# Mutations in a minibinder against a Venturiales ABM domain protein

The binder covers a surface made of helices, a strand and the loop leading into that strand, on an ABM domain-containing protein from Venturiales. The binder is a helical minibinder of 72 residues.

Target sequence: MSLDPNSLVYVVAQLKVAPGKLDEVLGGFTEMASKVEAGEPGCLSYQYFYNEKDGELAVFEIYKDMAAVEAHRNSEHFKEATGARSEGLFTEPPKFSILQRKGGFRRF

Starting binder: DDDDEEDARALYLYDAIMNAILAAKFYIRRDFPPDDPEANRRIAILNAIEDRKSRELSAYFRRRHPEYYRQQ

In silico complex, binder last:
Amino acid sequence: MSLDPNSLVYVVAQLKVAPGKLDEVLGGFTEMASKVEAGEPGCLSYQYFYNEKDGELAVFEIYKDMAAVEAHRNSEHFKEATGARSEGLFTEPPKFSILQRKGGFRRF
Amino acid sequence: DDDDEEDARALYLYDAIMNAILAAKFYIRRDFPPDDPEANRRIAILNAIEDRKSRELSAYFRRRHPEYYRQQ
């Protein structure tokens, strides 16, 4: 049974990785993605991307509904990742945007 | 349509509040030593506000889109 893409909830996060901290940041996202995959069945996709020129890491997240977003934001692994363990890893506060799909297509 | 605009406004307000909370927590952690009791107290207050706002948004969507929440 396929989900209607227009009924899903999309989140984009943007983070500026501090110089010399990329490997530690990626290790943290490896752990986060593993815990989300194991513990959050309402999270349908959790991927992170990096732009070397700008030092920017982008996270693209897809949830079945807002209840799933709430579960993610209340999880221990989210609170740990956004808490003290993030100290010194980024040069700016992270930004999160909850988005509504307005169109487009996906071949895969 | 009015339903789409109302949903967009609720999401925009939630994002603005959450980003402000995340920024506040970021600067508290930058400006205080690790495990500082006052910093931890302020973070706990911000976390409680964050949890309340998330529940308010969920309540909004439960009211507007109850079908999202029926497969208990």

Structures and outcomes alike are computed, not measured, with the effect of each mutation inferred from the predicted interface. Each candidate is built on, and compared with, the best design so far, called the template. Mutations always refer to the binder.

## 1. E50Y

Carrying E50Y, the binder is predicted to attach more firmly. In helix 2, E50 only grazes the target's F78, whereas tyrosine hydrogen-bonds to the backbone of the target's R73. The ring probably provides the reach and rigidity to place a hydroxyl there. Y50 enters the template.

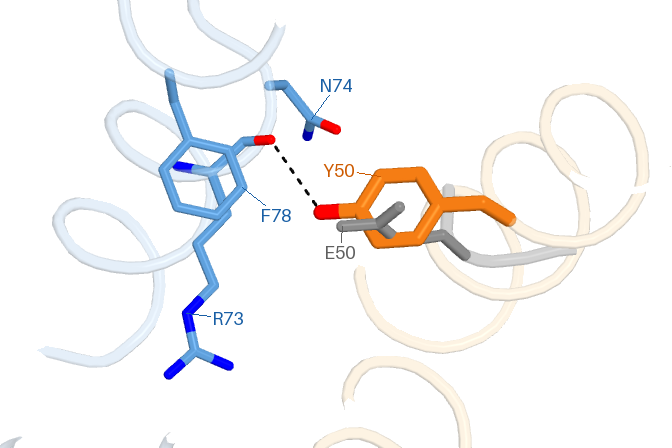
E50Y beside target residues R73, N74 and F78, with the old side chain gray, the new one orange and the target's residues blue. Throughout, dashed lines are the polar contacts of just the one model drawn; the discussion ignores those that don't recur across predictions.

## 2. N19V

The N19V variant is predicted to perform far worse than the template. In helix 1, N19 rests against the target's F96 and hydrogen-bonds to its backbone. Valine has no polar group for that bond, a plausible cause, but the complex cannot be placed reliably enough to read new contacts. N19 stays.

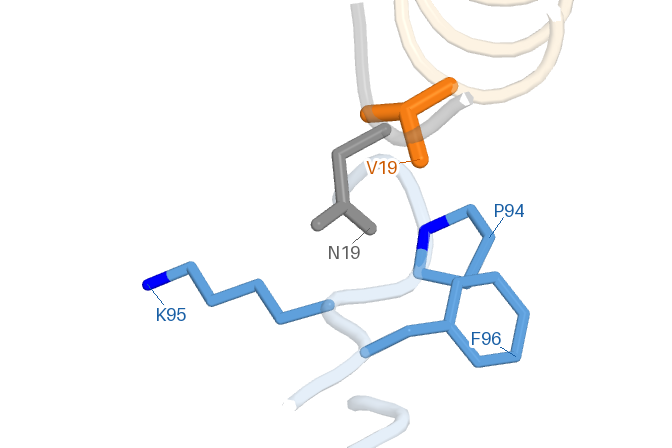
N19V near target residues P94, K95 and F96.

## 3. A23T, K25R and S58Q

Introducing A23T, K25R and S58Q gives a large predicted improvement in binding. In helix 1, T23 lies against the target's P93 as alanine did. K25 has no stable contact, but arginine, longer and richer in hydrogen-bond donors, bonds to the backbone of the target's T82. In helix 2, Q58 gives up serine's hydrogen bond to the target's E70 and only brushes E70 and N74.

Elsewhere, the binder's D7, L11 and Y12 gain packing, while D15 and Y69 lose hydrogen bonds. R25 offers an appealing explanation, but no mutation is tested alone. All three are carried forward.

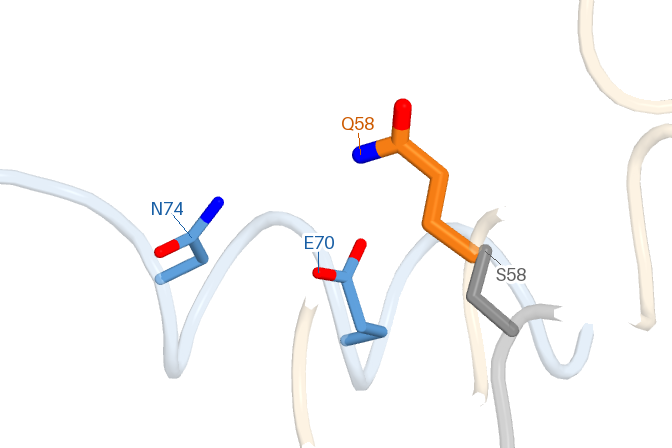
S58Q near target residues E70 and N74.

## 4. D7F, N19L and R29G

The predicted effect of D7F, N19L and R29G, all in helix 1, is that binding gets much weaker. F7 contacts the target's M66 as aspartate did. L19 lies against the target's P94 and F96 but cannot form asparagine's hydrogen bond. Glycine removes R29's packing on the target's G83 and A84, leaving a faint contact with E87, and may also loosen the helix. Either loss could contribute, and the template is retained.

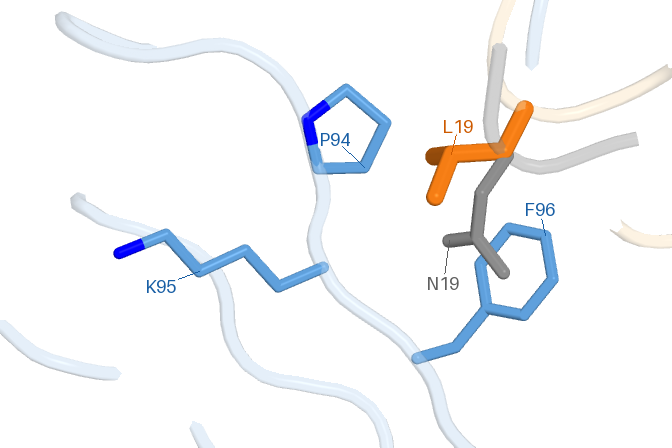
N19L near target residues P94, K95 and F96.

## 5. L11I, Y12W and R29L

The model estimates that L11I, Y12W and R29L together diminish binding. In helix 1, I11 keeps leucine's contacts with the target's M66 and I98 but loses V69. W12 no longer holds tyrosine's contact with the target's I98, while L29 covers G83 and A84 as arginine did. Thinner packing around positions 11 and 12 may be responsible, although contacts elsewhere both come and go. None of the mutations is kept.

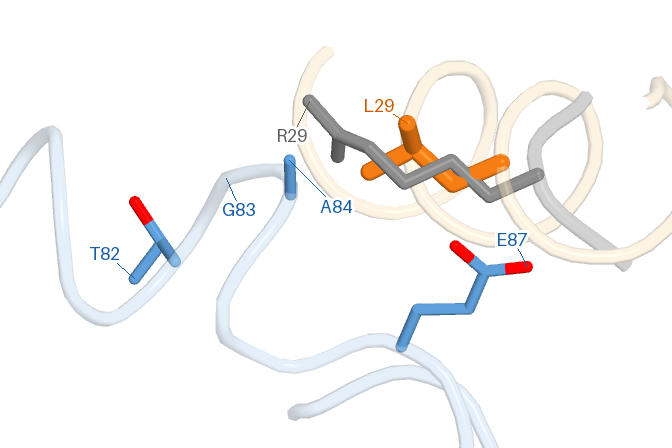
R29L near target residues T82, G83, A84 and E87.

## 6. N19Q

In the presence of N19Q, modelled binding appears greatly diminished. Glutamine retains the amide and hydrogen-bonds to the target backbone at both P94 and F96, but asparagine's packing against F96 disappears. A hydrogen bond alone is therefore not enough. The extra methylene may disturb the fit of helix 1 against the strand, consistent with lost contacts at the binder's D7, Y14 and R29. The template keeps N19.

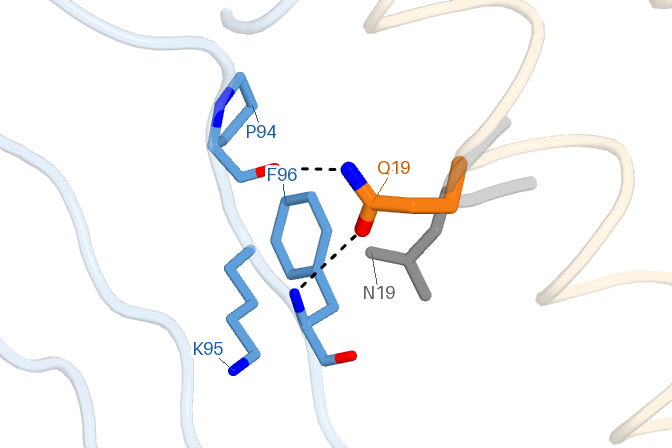
N19Q near target residues P94, K95 and F96.

## 7. F26M

With F26M, the binder is expected to hold the target much less firmly. In helix 1, F26 lies along the target loop at F90, T91, E92 and P93. Methionine misses T91, and the binder's N19 loses its backbone hydrogen bond. A flexible chain probably supports this loop less well than a flat, rigid ring. F26 is retained.

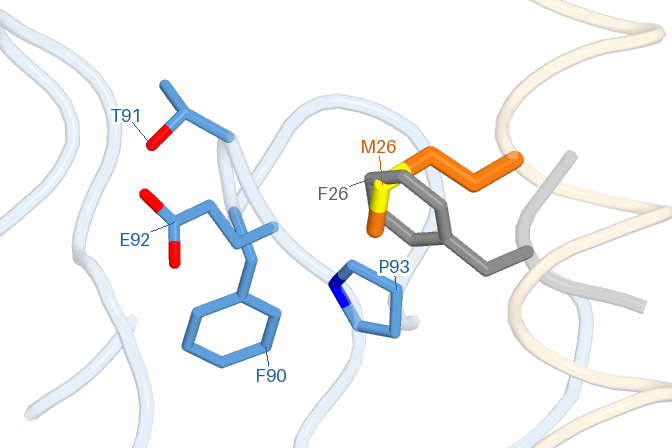
F26M against target residues F90, T91, E92 and P93.

## 8. F26H

The F26H variant performs worse than the template in the prediction. Histidine preserves a ring and the contacts with the target's E92 and P93, but loses F90 and T91. Being smaller and more polar than phenylalanine, it seems to cover the loop incompletely. The template is unchanged.

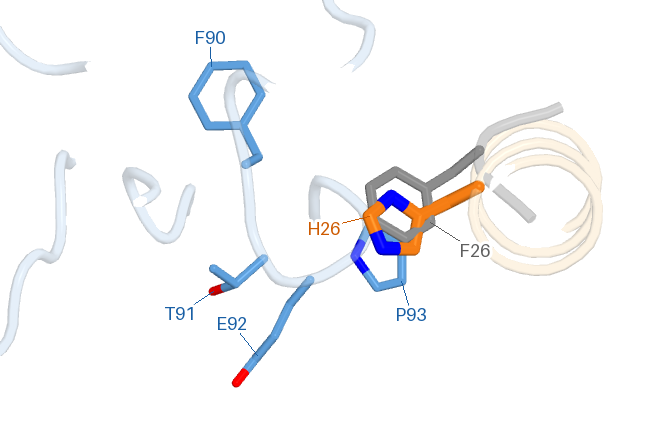
F26H against target residues F90, T91, E92 and P93.

## 9. F26Y

Introducing F26Y brings a predicted decline in binding. Tyrosine hydrogen-bonds to the target backbone at F90, T91 and E92, yet packs only against E92 and P93. The binder's Y50 also loses its bond to the target's R73. The new bonds apparently fail to repay the lost packing and the cost of taking a hydroxyl out of water. F26 stays.

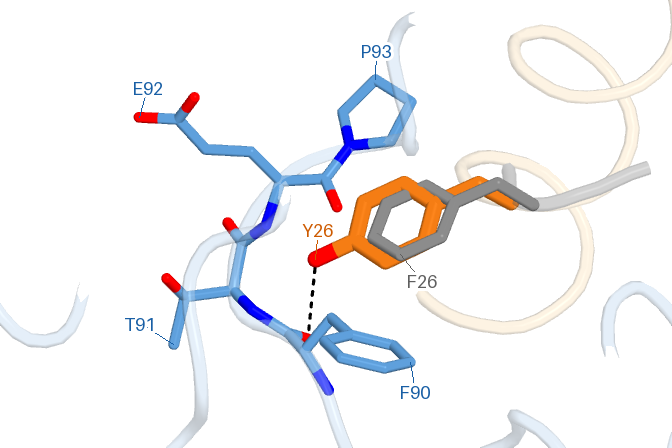
F26Y against target residues F90, T91, E92 and P93.

## 10. N19I, F26Y and Y69A

Combining N19I, F26Y and Y69A is predicted to make binding much weaker. I19 touches the target's F96 without asparagine's hydrogen bond. Y26 bonds to the backbone of the target's T91 but loses the contact with F90. In helix 3, alanine gives up Y69's packing on the target's A67. The predicted loss exceeds that for F26Y alone, suggesting a further cost from one or both of the other mutations. The candidate is set aside.

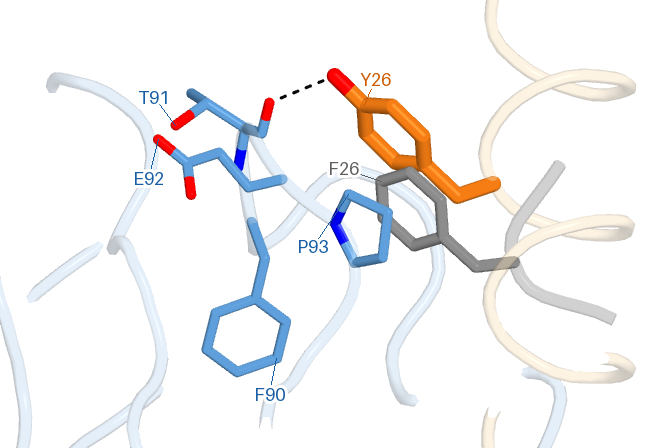
F26Y, in the combined variant, beside target residues F90, T91, E92 and P93.

## 11. Y27F

By the model's estimate, Y27F sharply reduces binding. Both rings rest on the target's P93 from helix 1, and the deleted hydroxyl has no identified partner on the target. More distant contacts shift, including a lost backbone hydrogen bond from the binder's Y68 to the target's K64, but the local contacts do not explain the result. Y27 is kept.

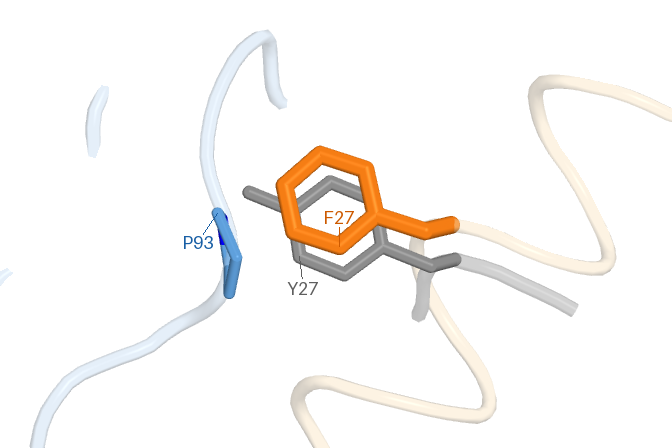
Y27F beside target residue P93.

## 12. D15F

With D15F present, predicted binding appears much reduced. In the template, D15 of helix 1 forms a salt bridge with the target's R73 and touches I98. Phenylalanine spreads across the target's V11, V69, R73, F96, S97 and I98, while the binder's neighbouring L11, Y12 and Y14 lose contacts. The broader footprint probably cannot make up for the missing charge pair, and its bulk may crowd the interface. D15 remains.

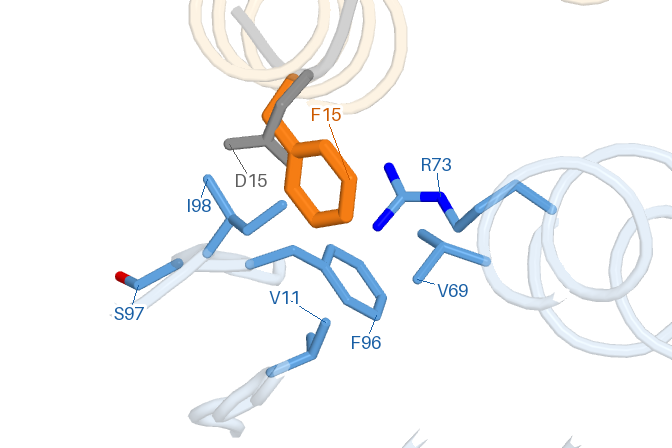
D15F among target residues V11, V69, R73, F96, S97 and I98.

## 13. N19Y

Carrying N19Y, the binder is predicted to attach far less firmly. Tyrosine only skims the target's P94, K95 and F96, replacing asparagine's hydrogen bond and close packing. The binder's R29 also leaves the target's G83 and A84. Together with the other substitutions here, this suggests a site that needs both a short side chain and a polar tip. N19 is retained.

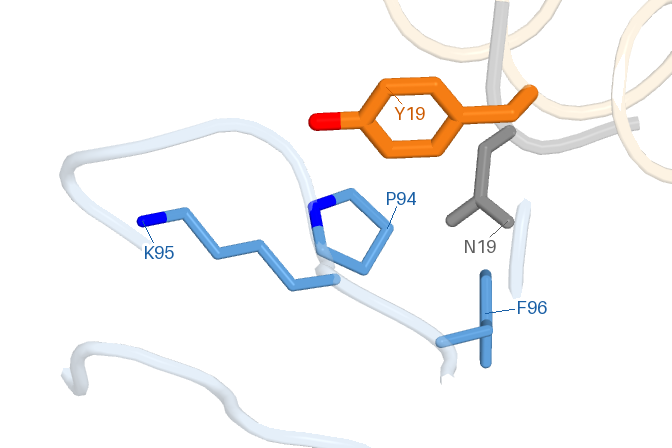
N19Y near target residues P94, K95 and F96.

## 14. L13R, T23A and S54M

The variant with L13R, T23A and S54M is expected to perform far worse than the template. In helix 1, neither residue at position 13 makes a lasting target contact, and the restored A23 still meets the target's P93. In helix 2, M54 keeps serine's contact with the target's N74 but loses the hydrogen bond to E70. Leaving that carboxylate without a donor may be costly, though the three effects cannot be separated. The template stands.

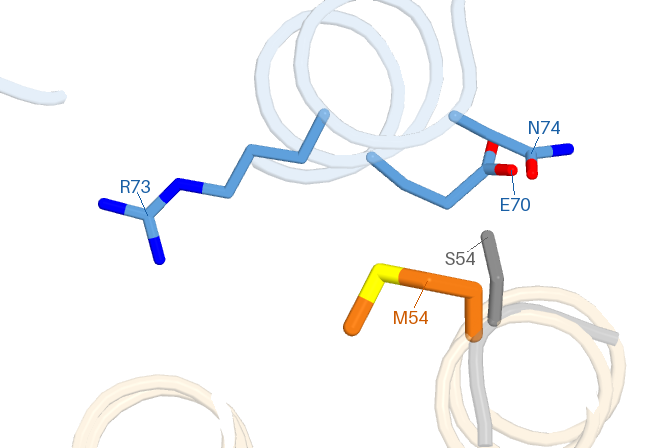
S54M near target residues E70, R73 and N74.

## 15. F61I

Introducing F61I yields a predicted improvement in binding. In helix 2, F61 packs against the target's M66, while isoleucine meets both M66 and A67. The binder's Y60 also gains contact with M66. A compact, branched hydrophobe may let the helix settle better on this patch, outweighing contacts lost by the binder's L11, Y14 and Y68. I61 joins the template.

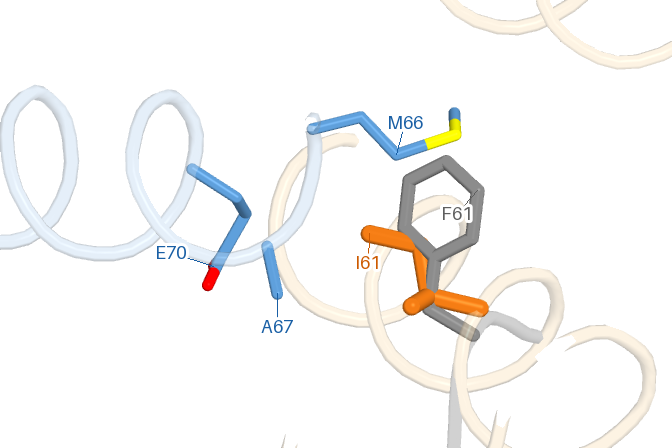
F61I beside target residues M66, A67 and E70.

## 16. L57A

The expected effect of L57A is that binding gets far weaker. In the template, L57 of helix 2 lies against the target's E70, whereas alanine makes no consistent contact. Leucine probably fills space beside the nonpolar part of the glutamate that a methyl group leaves empty. L57 is kept.

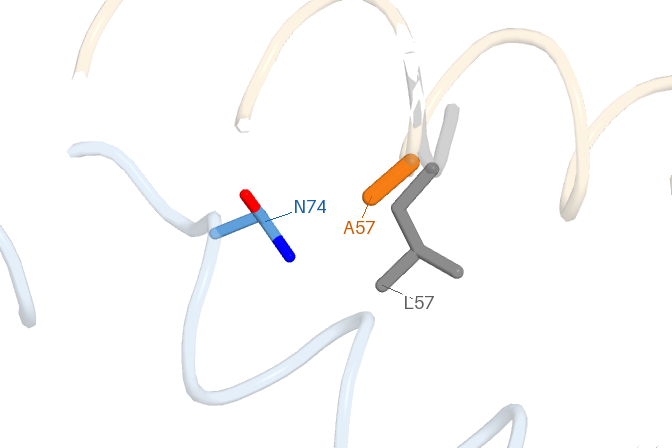
L57A near target residue N74, with the old binder laid onto the new pose.

## The resulting design and the target's preferences

The best design is candidate 15, which carries A23T, K25R, E50Y, S58Q and F61I. It is predicted to bind far better than the starting binder, and its interface is modelled with confidence.

Final binder: DDDDEEDARALYLYDAIMNAILTARFYIRRDFPPDDPEANRRIAILNAIYDRKSRELQAYIRRRHPEYYRQQ

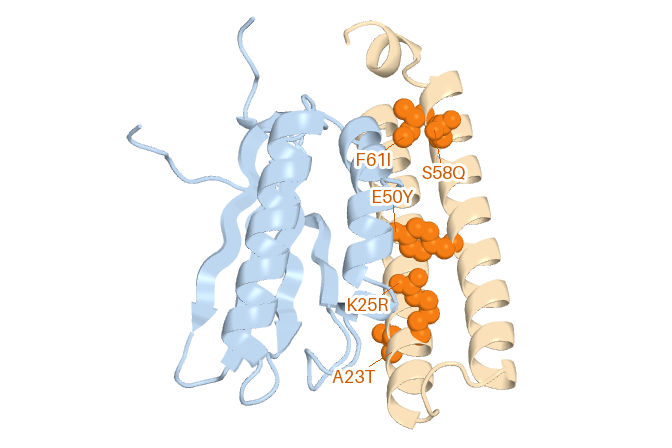
The whole final complex, with the target pale blue, the binder pale orange and side chains that differ from the start shown as orange spheres.

Along the binder's helix 1, the predictions favor an acidic D15 opposite the target's R73 and a short amide, N19, against F96 and its backbone. They favor phenylalanine at 26, covering the target loop from F90 to P93, and tyrosine at 27 beside P93, although the value of its hydroxyl is unexplained. R25 bonds to the target's T82, but is supported only as part of a group with T23 and Q58.

Along helix 2, the predictions favor tyrosine at 50 to reach the backbone of the target's R73, a substantial hydrophobe such as leucine at 57 against E70, and a branched isoleucine at 61 on M66 and A67. A small hydrogen-bond donor at 54, facing the target's E70, also seems useful, on less direct evidence.

The predictions disfavor longer or nonpolar residues at 19, flexible or more polar replacements at 26, removal of the hydroxyl at 27, a bulky ring in place of the charge at 15, and truncation at 57. Extra hydrogen bonds or a wider footprint are no guarantee of improvement on this surface when they displace existing packing or a salt bridge.